User: A phenylalanine sits on a strand of my target, a SnoaL-like domain-containing protein from Burkholderiales. How does this 64-residue minibinder meet it and the surface around it?

Target: MKEQPVTNYAEHPAVGQVIASFAALDPRDHAFSAGLIAPQGTWLRQGKILKGSAEARAALDDRPVNRATCHLVTNVRLELKDDDHVAGTYYLTAFQAITDSASTPPEPRLAAILECRDQLERAGDMWHITDKRSRRMMPPAIASAAR

Starting binder: MKFIVNAIPKEIKQVKLKDGKFIYKIKLVIELEDGKKKTFYFTAKDLADMSKKINKIQEKVLKN

Predicted starting complex, target first:
């Protein structure tokens, strides 16, 4: 049992995987981002549980083509469970710009702030995401019930 | 070695170039765990380019 977290999380390879999982969405490298999800991993995304890299890839491929994004991962903290298992907590800040005219670049807007937690397992020389979930902090994901 | 606590663009401005194209000018503030702040100014052609450049700046700051 590990008794303390890693204090220099910038050097742990899982940090790179957490950052890449969202950063790769911006150039629309959905195959790479989805590939970071373990084959039997889960991703709670937009109220749905995606199972494995194939479902993750399909969901990412449905992202609107006229929506440009910038995903920023900050405040990464790691909890070392053992040599092969870590959990990462972090904030995701997402900006977006919707293209509806070729004459001017769209104005970027803050789209979301998520509080995120990833579970990762080591598989050989790679770290894979076995569970990825988030809570939307802004704007709230609230659906009004009809009367 | 330093941890990045916060890497948030403080200003994102649209700028028109001589050829009629637009770019973004970004003021990025990176806050480190020791409380120090570093400011970077750069341009990007779109949000994906901005994301790429921010991540590259973060890597450089962590290595130094």
């Amino acid at each position: 049992m590990k008794e303390q977290p890693v204090t220099n999380y910038a050097e742990h390879p899982a940090v790179g995987q957490v950052i890449a999982s969202f950063a790769a969405l911006d150039p629309r490298d959905h195959a790479f981002s989805a590939g970071l999800i373990a084959p039997q991993g889960t991703w709670l995304r937009q109220g749905k549980i995606l199972k494995g890299s194939a479902e993750a890839r399909a969901a990412l491929d449905d992202r609107p083509v006229n929506r440009a994004t910038c995903h920023l991962v900050t405040n990464v903290r790691l909890e070392l469970k053992d040599d092969d298992h870590v959990a990462g907590t972090y904030y995701l800040t997402a900006f977006q710009a919707i293209t509806d005219s070729a004459s001017t670049p769209p104005e970027p807007r803050l789209a979301a702030i998520l509080e995120c937690r990833d579970q990762l397992e080591r598989a050989g020389d790679m770290w894979h995401i076995t569970d990825k979930r988030s809570r939307r902090m802004m704007p709230p994901a609230i659906a009004s019930a009809a009367r | 070695m330093k941890f990045i606590v916060n890497a948030i663009p403080k200003e994102i401005k649209q700028v028109k170039l001589k050829d009629g194209k637009f770019i973004y000018k970004i003021k990025l503030v990176i806050e480190l765990e020791d409380g120090k702040k570093k400011t970077f100014y750069f341009t990007a052609k779109d949000l994906a380019d901005m994301s790429k450049k921010i991540n590259k700046i973060q890597e450089k700051v962590l290595k130094n």

Model: All structures and outcomes here are computed from modelled interfaces, not measured. That phenylalanine is target F95, covered by binder P9 and I12. From the binder's helix, L47 nestles among target A68, T69, Q96, A97 and P108, while S51 hydrogen-bonds to target D26. Binder Q14, F22 and Y24 meet the target's proline-rich loop, P105 to P108.

User: What happens with A7Q + Y24F in the binder?

Model: Both are strand positions: A7 grazes target L72 and T74, while Y24 hydrogen-bonds to the target's P106 backbone and rests against P108. The modelled interface deteriorates sharply. No reliable binding arrangement emerges, so crowding by glutamine cannot be separated from loss of the hydroxyl. The start remains the parent sequence, the best design so far, on which each step builds.

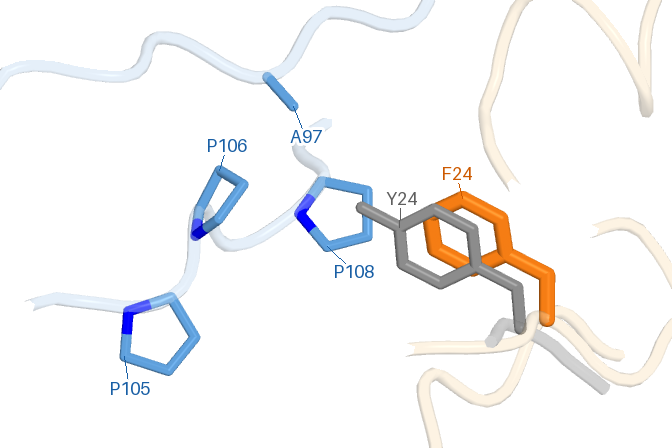
Binder Y24F, with the old side chain gray and the new orange, beside target A97, P105, P106 and P108 in blue. The close-ups each come from a single predicted structure, whose polar contacts are dashed; the discussion ignores those that don't recur across predictions.

User: And A7K + L47F?

Model: This changes lightly engaged A7 along with L47, in its pocket between target A68 and P108. The pair comes out far behind in the prediction and is dropped. The binder has no dependable placement; the ring may be too bulky, or lysine may fit poorly.

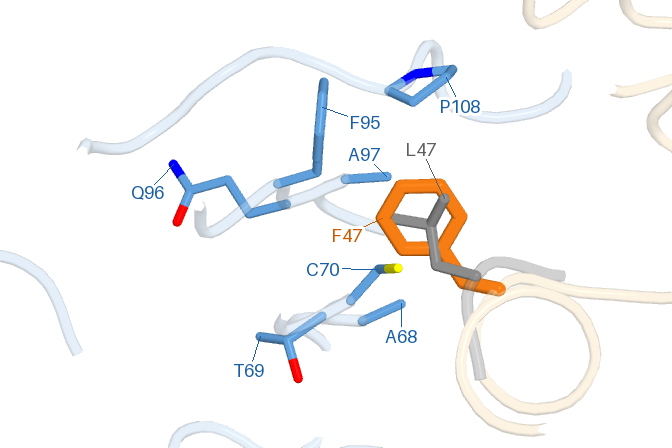
Binder L47F among target A68, T69, C70, F95 and P108.

User: What about N6S + Q58M?

Model: Strand residue N6 brushes target T74, and helix residue Q58 brushes target V73. This step is predicted to boost binding greatly and becomes the parent sequence. Both new side chains only skim target T74, with M58 also near V73. Binder V5 gains a backbone hydrogen bond to target T74, while binder P9 leaves target L72. The strand may settle better, though neither substitution can be credited alone.

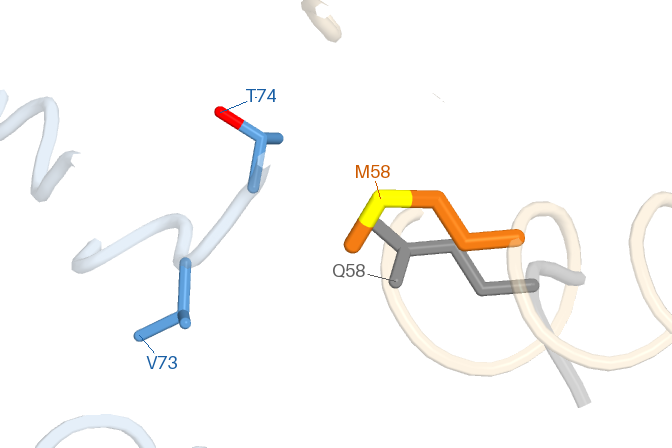
Binder Q58M beside target V73 and T74.

User: How does F3N fare?

Model: In the current parent sequence, loop residue F3 lies against target N75 and R77. The modelled interface improves, so N3 is carried forward. It contacts target Y9 and hydrogen-bonds to the target's V76 backbone, suggesting that a small neutral amide suits this strand edge better than a ring.

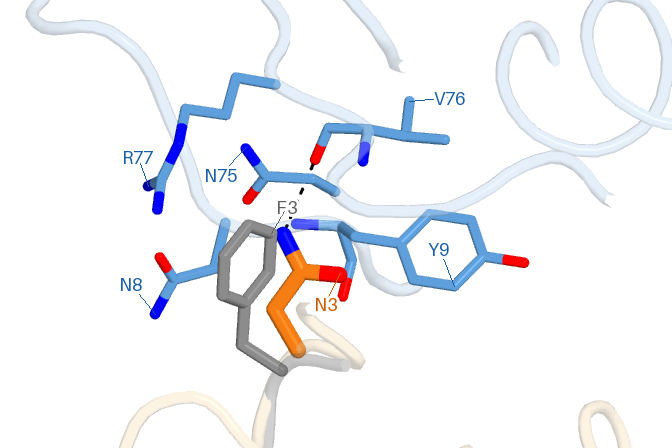
Binder F3N near target Y9, N75, V76 and R77.

User: What does A48G do?

Model: A48, in the helix, lightly touches target D26 and T69. The substitution is computed to be unfavorable, and alanine stays. Glycine retains only a faint contact with T69, and its flexibility probably makes the helix less stable.

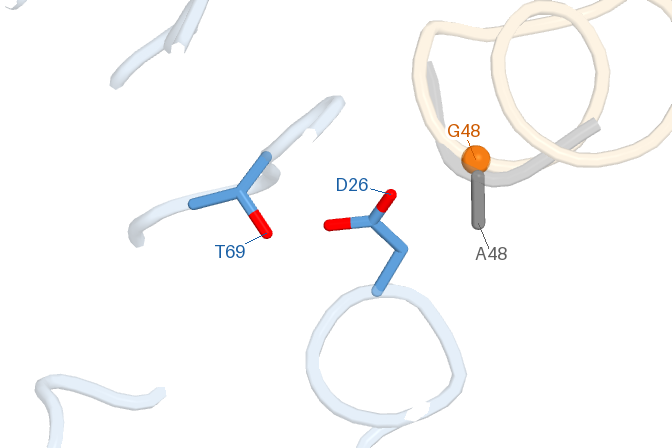
Binder A48G beside target D26 and T69.

User: And Y24M?

Model: Y24 still bonds to the target's P106 backbone and leans on P108. The prediction is essentially unchanged, and the parent sequence keeps tyrosine. Methionine loses the bond and scarcely reaches P108, so that bond appears dispensable.

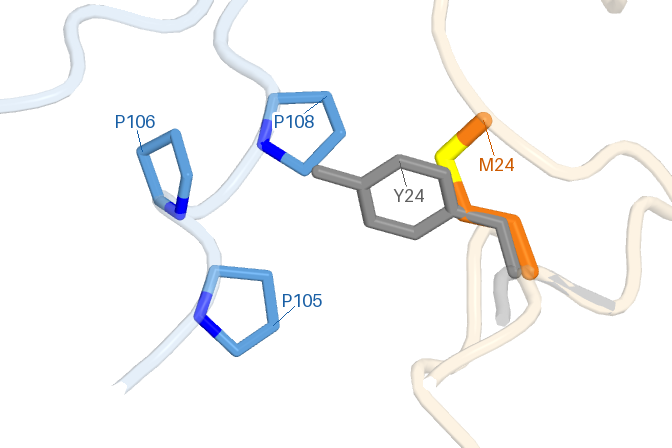
Binder Y24M beside target P105, P106 and P108.

User: What comes of A7L + S51R?

Model: A7 skims target L72 and T74; helical S51 hydrogen-bonds to target D26 and sits against C70. The pair is predicted to diminish binding severely and is discarded. No trustworthy complex forms in the model. Arginine could in principle pair with aspartate, but either enlarged side chain may lack room.

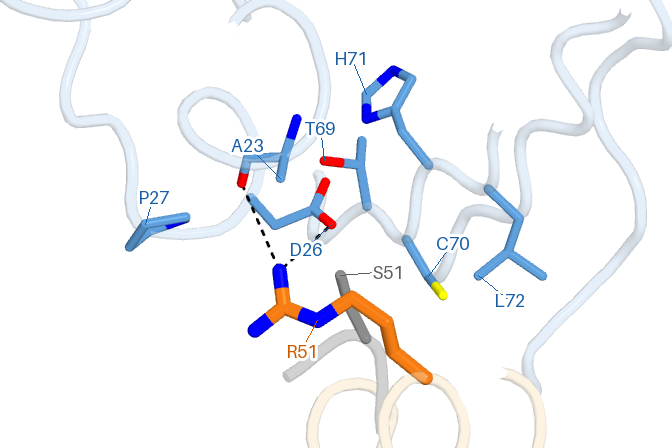
Binder S51R near target A23, D26, P27 and C70.

User: How about Y24H + E33Q?

Model: Y24 holds target P106 and P108, and loop residue E33 just reaches target R77. This comes out behind in the prediction and is not kept. Histidine contacts P108 without the P106 bond, and Q33 has no stable partner. Binder M1 also loses its packing with target A10, as do binder N3 and L62 with target Y9. Since methionine is tolerated at 24, removing the negative charge near R77 may contribute.

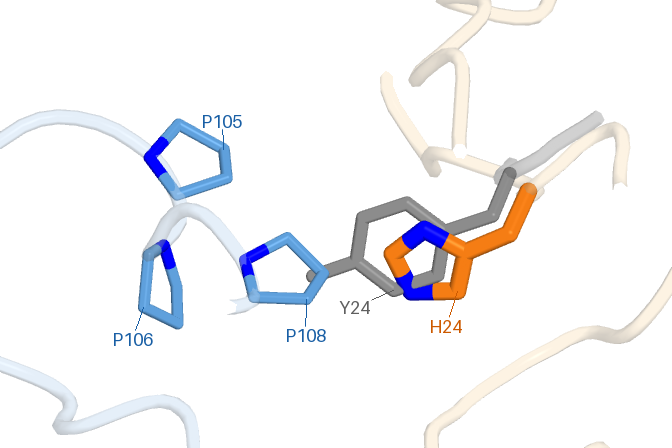
Binder Y24H alongside target P105, P106 and P108.

User: What about N3D?

Model: N3 touches target Y9 and bonds to the V76 backbone. The modelled interface deteriorates greatly, so asparagine stays. Aspartate trades those contacts for a salt bridge with target R77, and binder L62 leaves target Y9. Its side chain cannot donate a hydrogen bond as the amide can, and the charge pair apparently fails to compensate.

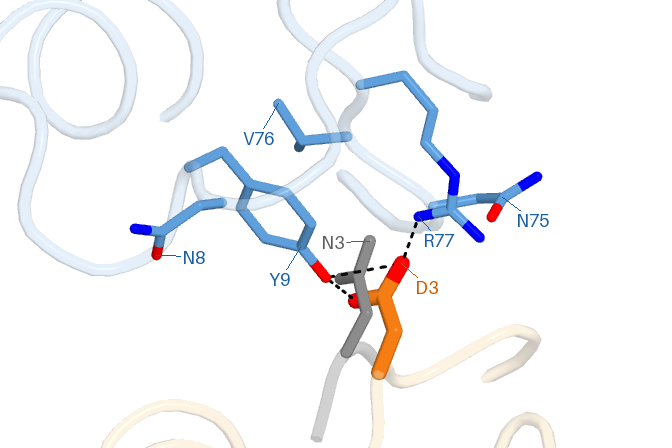
Binder N3D near target Y9, N75, V76 and R77.

User: And V5W + I8M?

Model: On the first strand, V5 grazes target T74 and N75, while I8 has no consistent contact. The step is computed to be favorable and becomes the parent sequence. W5 makes a backbone hydrogen bond to target T74, M8 lies against target T93 and F95, and binder N3 adds contact with target N75. Flexible methionine plausibly extends the nonpolar cover over F95, but its share is not isolated.

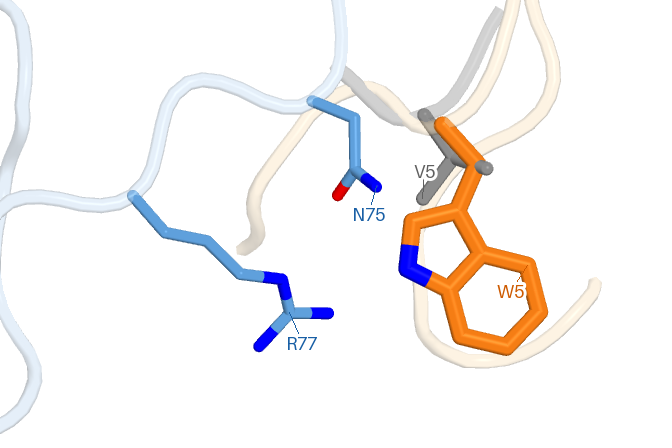
Binder V5W beside target N75 and R77.

User: What does Q14R change?

Model: Strand residue Q14 rests on target P105 and hydrogen-bonds to the P106 backbone. The prediction comes out about level, and glutamine is retained. Arginine also rests on P105 and bonds to that residue's backbone instead, so either long polar side chain seems to serve.

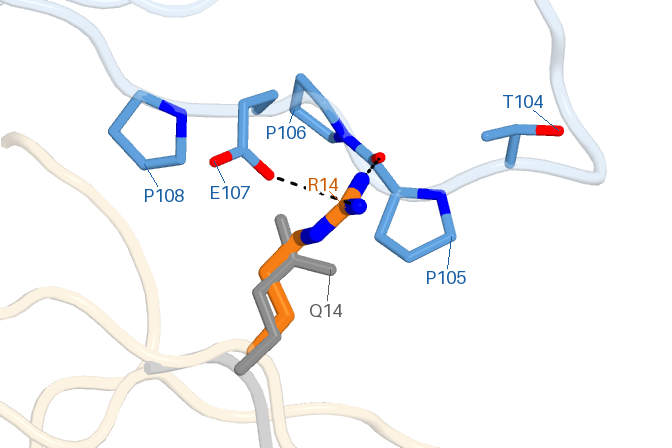
Binder Q14R along the target loop from T104 to P108.

User: How does I4A + L47M do?

Model: Loop residue I4 contacts target T74 and pairs backbone to backbone with N75; L47 fills its pocket, which now includes target C70 and F95. The result is computed to be strongly unfavorable, and neither is kept. A4 preserves the backbone pairing but loses T74, M47 loses C70, and binder W5 loses its bond to target T74. Looser packing at either site could be responsible.

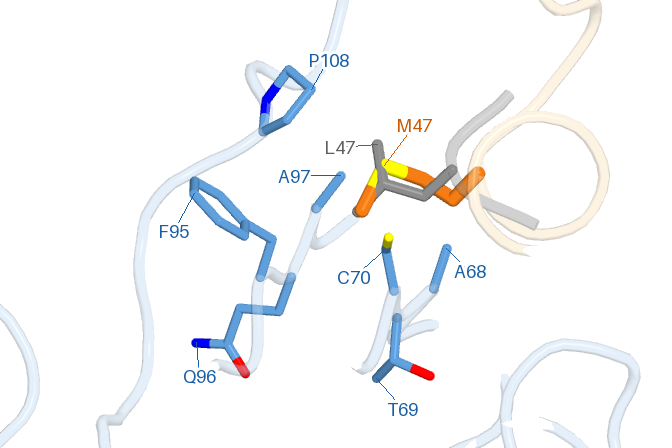
Binder L47M among target A68, C70, F95, A97 and P108.

User: What about N3V + A7L?

Model: N3 engages target Y9, N75 and V76, while A7 hardly meets target L72 and T74. This falls far behind in the prediction, leaving the parent sequence in place. V3 has no lasting contact, and L7 presses on T74. Binder W5 switches its backbone bond from target T74 to N75, binder P9 gains target L72, and binder M8 loses target F95. The strand may shift through loss of the amide, added bulk, or both.

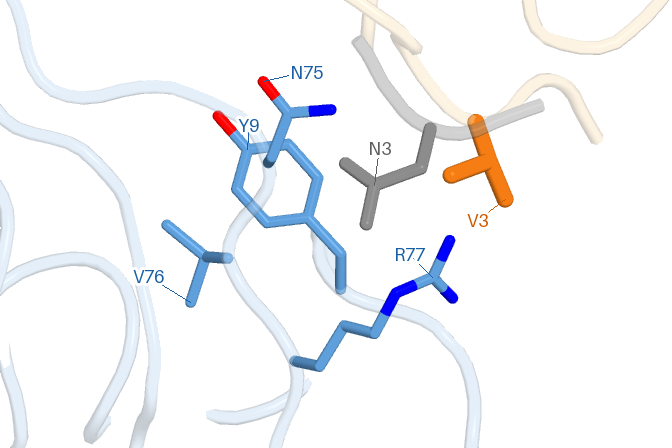
Binder N3V near target Y9, N75, V76 and R77.

User: And K16F?

Model: K16, on the first strand, makes no persistent target contact. The substitution is predicted to diminish binding substantially, so lysine remains. Yet F16 meets target P105, and binder F22 gains target P106. These added contacts do not explain the result.

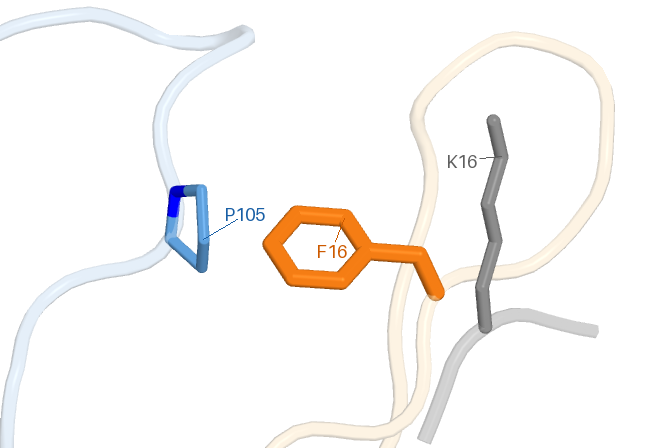
Binder K16F beside target P105.

User: What happens with A7V + Q14L?

Model: A7 lies at the fringe of target L72 and T74, and Q14 engages target P105 and the P106 backbone. The modelled interface deteriorates, and the pair is set aside. Valine contacts T74, leucine keeps P105 without a hydrogen bond, and binder L62 loses target Y9. Bulk at 7 or lost polarity at 14 could account for it.

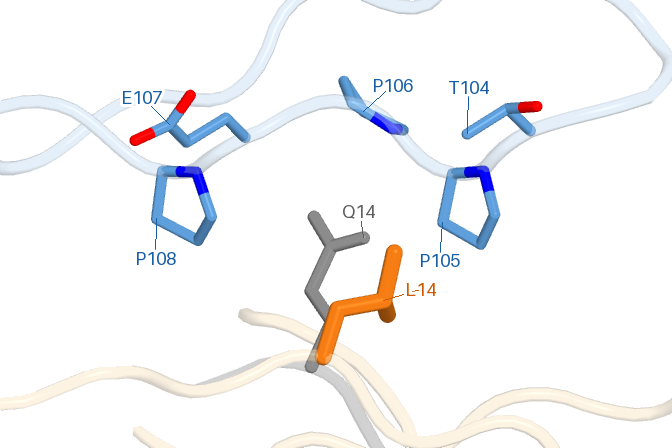
Binder Q14L along target T104 to P108.

User: How about N3K + P9L?

Model: N3 sits against target Y9 and N75 and bonds to V76, while strand residue P9 covers target F95. The pair comes out far behind in the prediction and is not adopted. With no credible docking to inspect, losing the amide and losing proline's rigidity both remain possible causes.

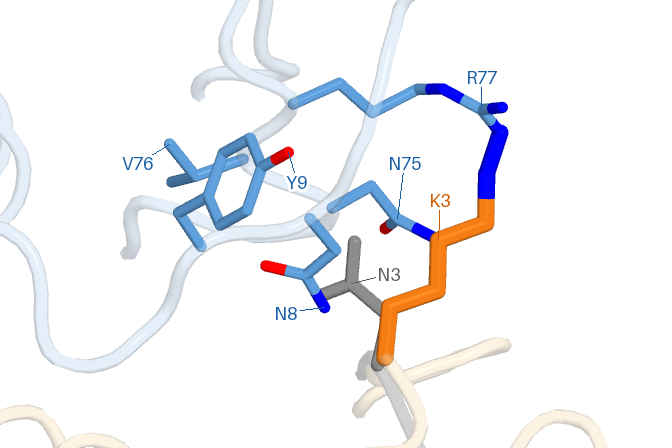
Binder N3K near target Y9, N75, V76 and R77.

User: Which design is best overall, and what does this target want?

Model: The best carries F3N + V5W + N6S + I8M + Q58M. It comes out far ahead of the start in the prediction, with a confidently modelled interface.

Its sequence: MKNIWSAMPKEIKQVKLKDGKFIYKIKLVIELEDGKKKTFYFTAKDLADMSKKINKIMEKVLKN

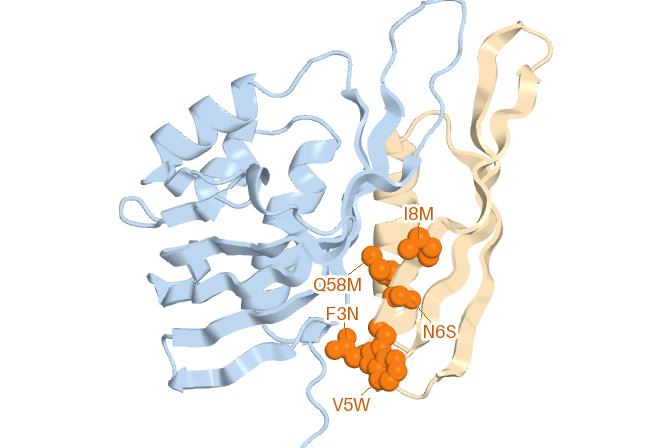
The whole final complex, with the target pale blue, the binder pale orange and side chains differing from the start as orange spheres.

The predictions favor a binder whose I4 and W5 backbones bond to target N75 and T74, with asparagine at 3 reaching the target's V76 backbone. They favor nonpolar cover of target F95 by binder M8, P9, I12 and L47, with binder M50, I54 and L62 against target C70, L72 and Y9 respectively. Leucine at 47 and a small hydrogen-bonding serine at 51, facing target D26, look worth keeping, although their replacements appear only in pairs.

The target's proline-rich loop is more permissive, accepting glutamine or arginine at binder position 14 and tyrosine or methionine at 24. In the binder, the predictions argue against aspartate at 3, phenylalanine at 16 and glycine at 48. Alanine is the safer choice at 7, since every larger residue there belongs to a losing pair, though none is tested alone.